# Shaping a nanobody against a Bacillales post-transcriptional regulator

The starting design is a 121-residue nanobody that meets its target, a post-transcriptional regulator from Bacillales, with all three CDR loops and part of its framework. Nothing here has been measured: every structure and every effect on binding is a computed prediction.

Target: MGVEEISNMQFDVDIQMMCKSKAEEFRLIGYEHVTGKDIWTCVSSKYAKEGIPPLYKLANDILSLKVTSFMNFMTMSAYRGATFD

Starting design: ELQLVESGGGLVQAGGSLTVSCAASGFTFSLNSMGWSRQAPGKERELVAGINIFGNTKYADTVKGRFTISRDNAKNTLYLQMNSLKPEDTAMYYCARIELDLDDGRKKTYWGQGTQVTVSG

Residues are numbered sequentially along each chain, without an antibody numbering scheme. Binder L31, I53 and F54 cover a largely hydrophobic patch that includes target W40, Y47, I52 and L55. In CDR3, L100 and L102 lie against target Q16, while binder S33 hydrogen-bonds to target D12.

## 1. N52D

Is N52D in CDR2 tolerated without loss of affinity?

Result: Yes, and predicted affinity even improves. Asparagine only grazes target F11, whereas aspartate rests against target M9 and F11. Binder E99 also loses a like-charge encounter with target D85. These adjustments may matter more than the new charge itself. N52D is carried forward.

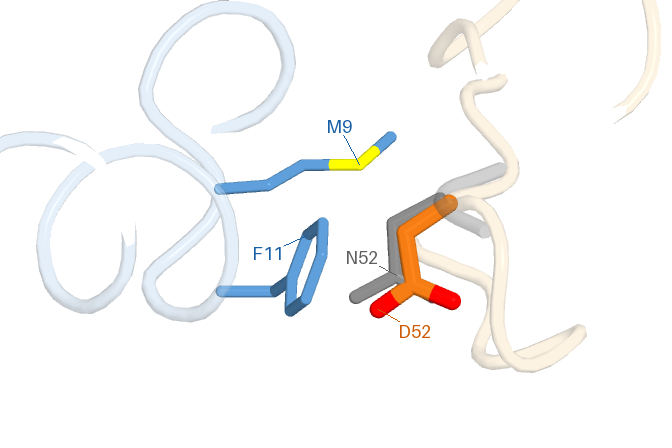
N52D, with the old side chain in gray, the new one in orange, and target M9 and F11 in blue. Only one of the repeated predictions is pictured each time, with dashes for its possible hydrogen bonds; some don't hold up in repeat predictions, and the text doesn't count them.

## 2. D101L

Is D101L in CDR3 worth making?

Result: Probably, yes. A gain in binding is predicted. Slight contact with target Q16 becomes a backbone hydrogen bond. The pose also shifts, bringing binder F54 onto target I15 and away from target F11, so the benefit may be spread across the interface. D101L is kept.

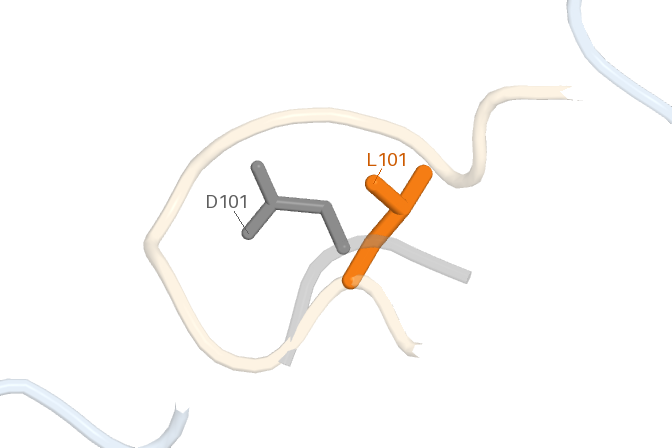
D101L, with no target residue near enough to be drawn.

## 3. L31N

Does L31N in CDR1 make the nanobody a weaker binder?

Result: Yes, it is predicted to be far weaker. Leucine nestles against target S44, Y47 and I52; with asparagine, the binder cannot be placed reliably. A polar amide probably suits this greasy patch poorly. L31 stays.

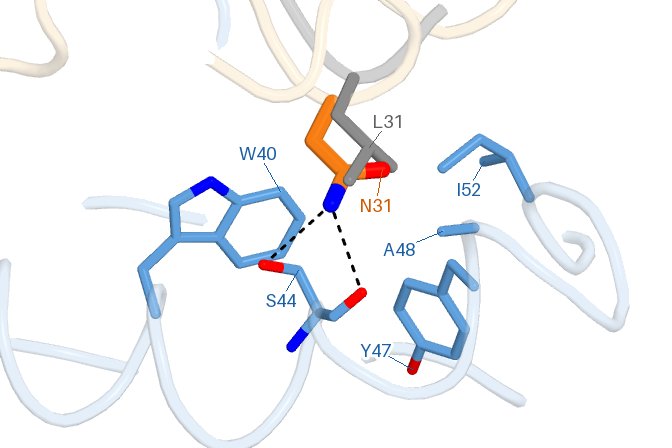
L31N beside target S44, Y47 and I52.

## 4. K107Q

What does K107Q in CDR3 do to the interaction?

Result: It tightens the predicted interaction. Lysine merely skims the target's N-terminal stretch. Glutamine pairs backbone to backbone with target I6, lies against target F11 and hydrogen-bonds to that residue's backbone. The neutral amide seems to help the chains settle together. K107Q joins the best design so far.

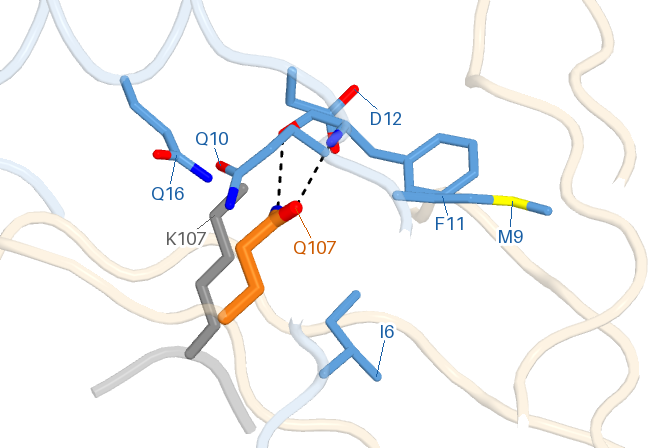
K107Q with target I6, Q10 and F11.

## 5. L100S

Is L100S in CDR3 tolerated without loss of affinity?

Result: Yes, with predicted affinity about unchanged. Leucine touches target D12, Q16 and W40. Serine hydrogen-bonds to target D12, Q16 and the F11 backbone, while binder L101 moves against target I15, Q16 and W40. These gains plausibly offset the lost packing. The substitution is not adopted here.

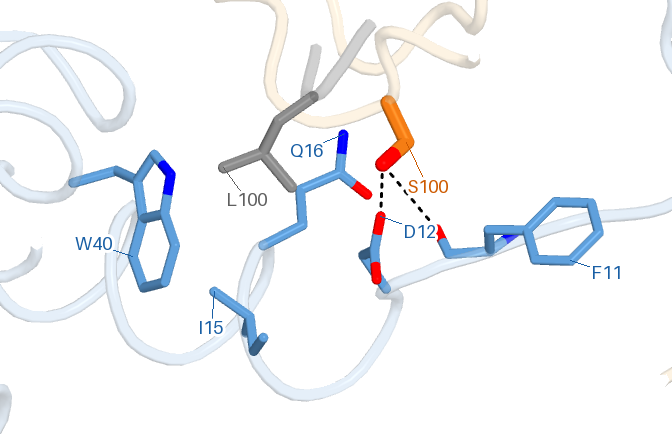
L100S among target F11, D12, Q16 and W40.

## 6. L31F

Is L31F worth making?

Result: Probably not; binding is predicted to fall. Phenylalanine reaches the same target residues as leucine, S44, Y47 and I52, but binder I53 loses contact with target W40. The larger ring may disturb the neighboring fit. Leucine is retained.

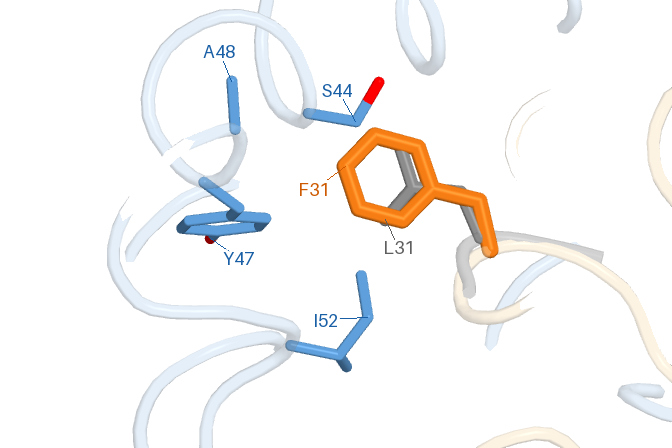
L31F beside target S44, Y47, A48 and I52.

## 7. G50F

Does G50F in CDR2 weaken binding?

Result: Yes, severely, according to the prediction. Glycine sits just within reach of target M9 and F11, and the variant has no dependable modelled complex. There is probably no room for a ring here. G50 stays.

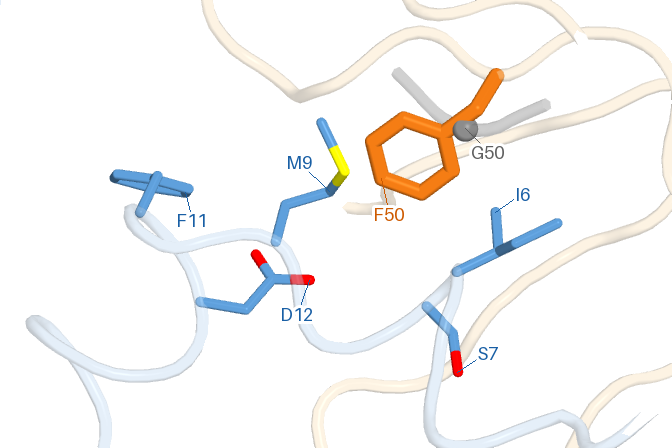
G50F near target I6, M9 and F11.

## 8. T28R

What does T28R in CDR1 do to the interaction?

Result: It loosens the modelled interaction. Threonine hydrogen-bonds to target D85 through both backbone and side chain. Arginine lies against target A48 and F84 instead, forming no salt bridge with that aspartate. The lost bonds probably outweigh the new packing, and T28 remains.

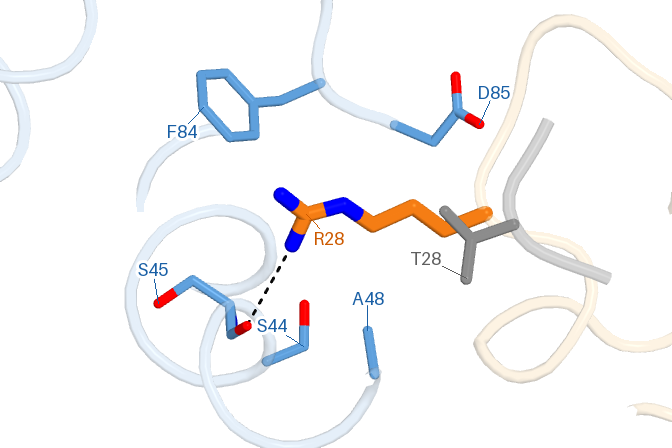
T28R with target A48, F84 and D85.

## 9. G26S, F54M and Q107Y

Are G26S, F54M and Q107Y, one in each CDR, tolerated together?

Result: No, a large loss of affinity is predicted. Beforehand, binder G26 brushes target D85, binder F54 covers target I52, L55 and L58, and binder Q107 bonds to the target backbone. The variant cannot be positioned with confidence, and no single substitution can be blamed. All three are dropped.

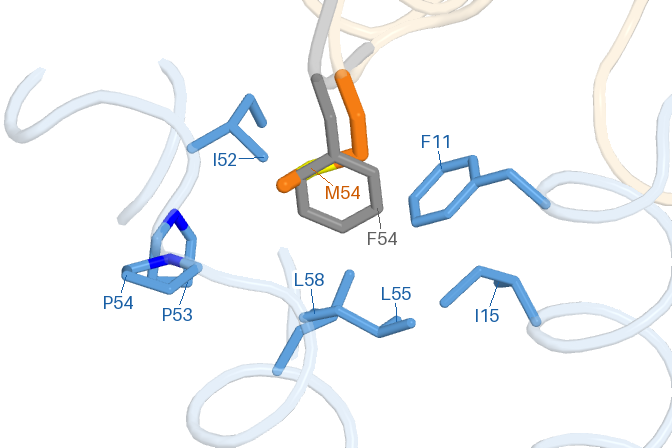
F54M among target I15, I52, L55 and L58.

## 10. I98L

Is I98L in CDR3 worthwhile?

Result: Probably not; weaker binding is expected. Both isomers touch target F11. Elsewhere, binder L2 and L4 leave target M1 and binder L31 leaves target S44, though other contacts form. The contacts offer no clear explanation. I98 is retained.

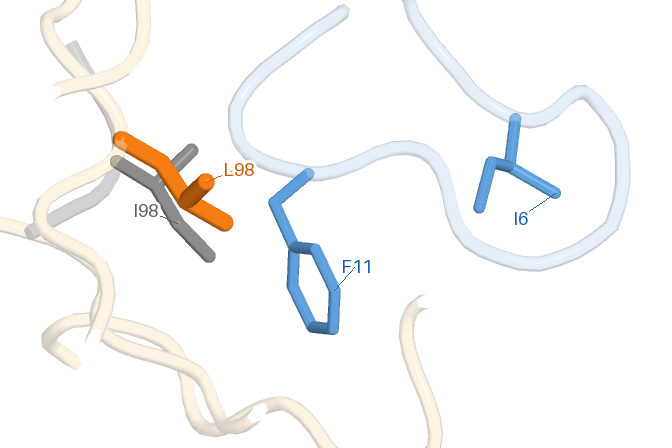
I98L beside target I6 and F11.

## 11. K58W

Does K58W in CDR2 make this a weaker binder?

Result: Yes, much weaker in the prediction. Lysine hydrogen-bonds to the backbone of target Q10 and leans on target F11. Tryptophan loses the bond and most of that contact, and binder D52 ends up near the like-charged target D12. A slender, flexible donor appears to fit better, so K58 stays.

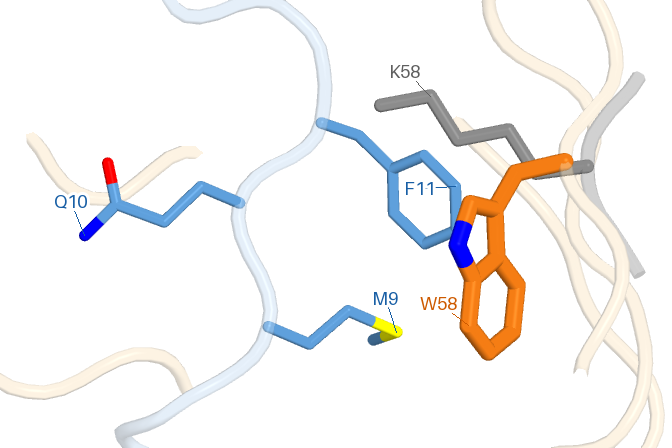
K58W with target M9, Q10 and F11.

## 12. D52Y

What does D52Y do to the interaction?

Result: It greatly loosens the predicted interaction. In the best design so far, aspartate has only marginal contact with target D12, yet tyrosine leaves the binder without a credible placement. Since asparagine and aspartate both fit, bulk is the likely problem. D52Y is discarded.

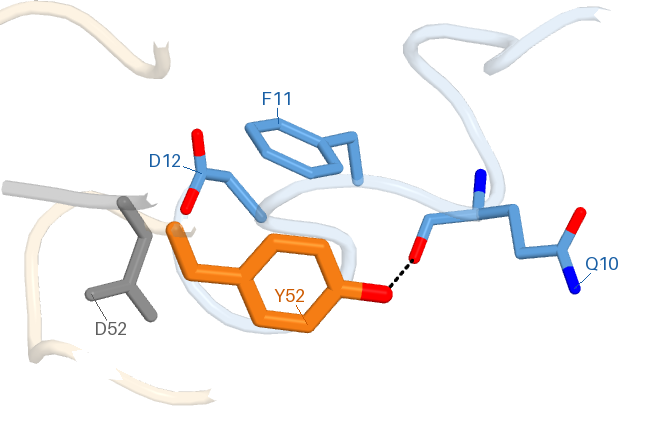
D52Y near target Q10, F11 and D12.

## 13. D52N, L100S and K108Y

Are D52N, L100S and K108Y tolerated together without loss of affinity?

Result: Yes, and predicted affinity improves greatly. In CDR3, K108 touches only target V3, whereas tyrosine spans target V3, E4 and E5. Binder S100 contacts target F11 and hydrogen-bonds to target D12, while binder L101 again settles onto target I15, Q16 and W40. Binder position 52 stays peripheral.

L100S alone made little difference, which makes the tyrosine's broader packing an attractive explanation, but no variant isolates it. All three are carried forward.

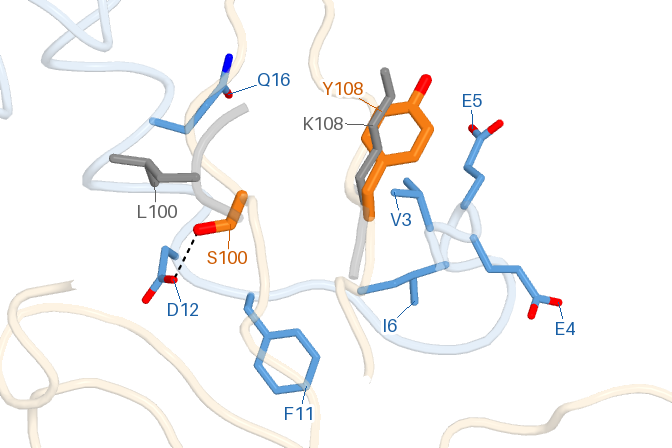
L100S and K108Y with target V3, E4, E5, F11 and D12.

## 14. Y110K

Is Y110K in CDR3 worth making?

Result: Not for binding; no real change is expected. Tyrosine rests on target V3, while lysine only brushes target M1, G2 and V3. That packing apparently contributes little. The best design so far keeps Y110.

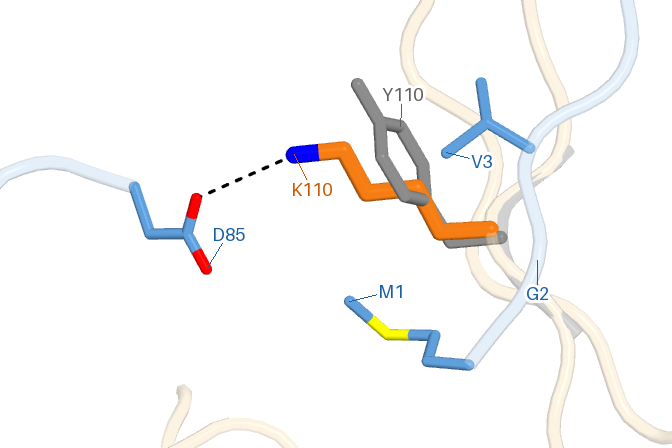
Y110K near target M1, G2 and V3.

## 15. L101D

Does the reversal L101D weaken the binder?

Result: Yes, weaker binding is predicted. Leucine now lies against target I15, Q16 and W40, whereas aspartate hardly reaches Q16. Binder L102 takes over some packing, but binder E99 loses its salt bridge to target K37. As in variant 2, leucine comes out ahead, here probably because it suits these nonpolar surfaces. L101 stays.

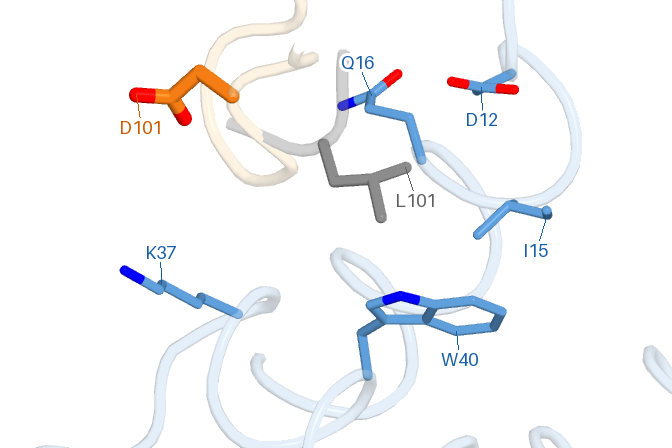
L101D among target I15, Q16, K37 and W40.

## 16. Y108F

What does Y108F do to the interaction?

Result: Nothing notable; the predicted interaction holds. Either ring covers target V3, E4 and E5, suggesting that the hydroxyl is dispensable. Y108 is retained.

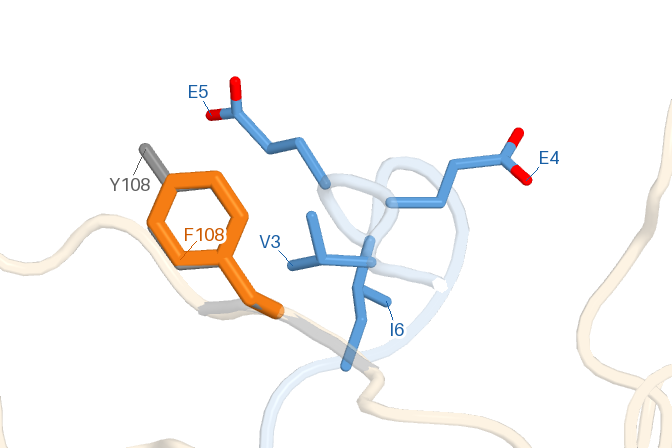
Y108F alongside target V3, E4 and E5.

## The final design and what the target wants

Variant 13 is the best overall, with a confidently modelled interface and far better predicted binding than the start. It carries L100S, D101L, K107Q and K108Y; position 52 is back to asparagine.

Final design: ELQLVESGGGLVQAGGSLTVSCAASGFTFSLNSMGWSRQAPGKERELVAGINIFGNTKYADTVKGRFTISRDNAKNTLYLQMNSLKPEDTAMYYCARIESLLDDGRQYTYWGQGTQVTVSG

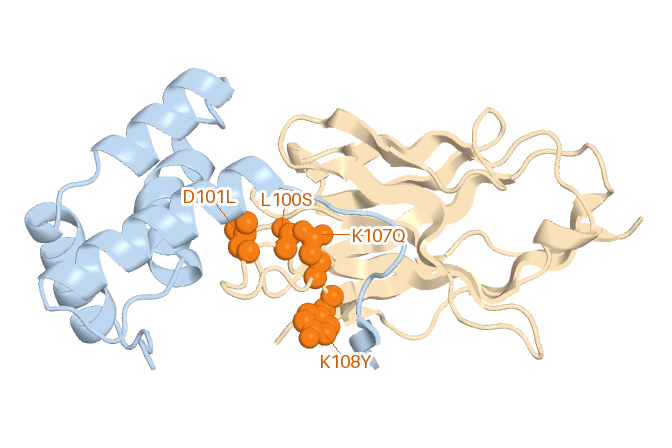
The final complex, with the target in pale blue, the binder in pale orange, and side chains that differ from the start as orange spheres.

The predictions favor a binder that runs along the target's N-terminal stretch, with binder Q107, T109 and W111 pairing with the backbone of target I6, E4 and G2. Glutamine suits binder position 107, and either tyrosine or phenylalanine serves at 108.

On the target's hydrophobic surfaces, they favor leucine at binder positions 31 and 101, accompanied by I53 and F54. Around target F11 and D12, they favor binder K58 and I98, with serine acceptable at 100. Threonine is preferred to arginine at binder position 28, while 110 is more forgiving.

The changes to avoid in the binder, on these predictions, are large aromatics at 50, 52 and 58, asparagine or phenylalanine at 31, and aspartate at 101.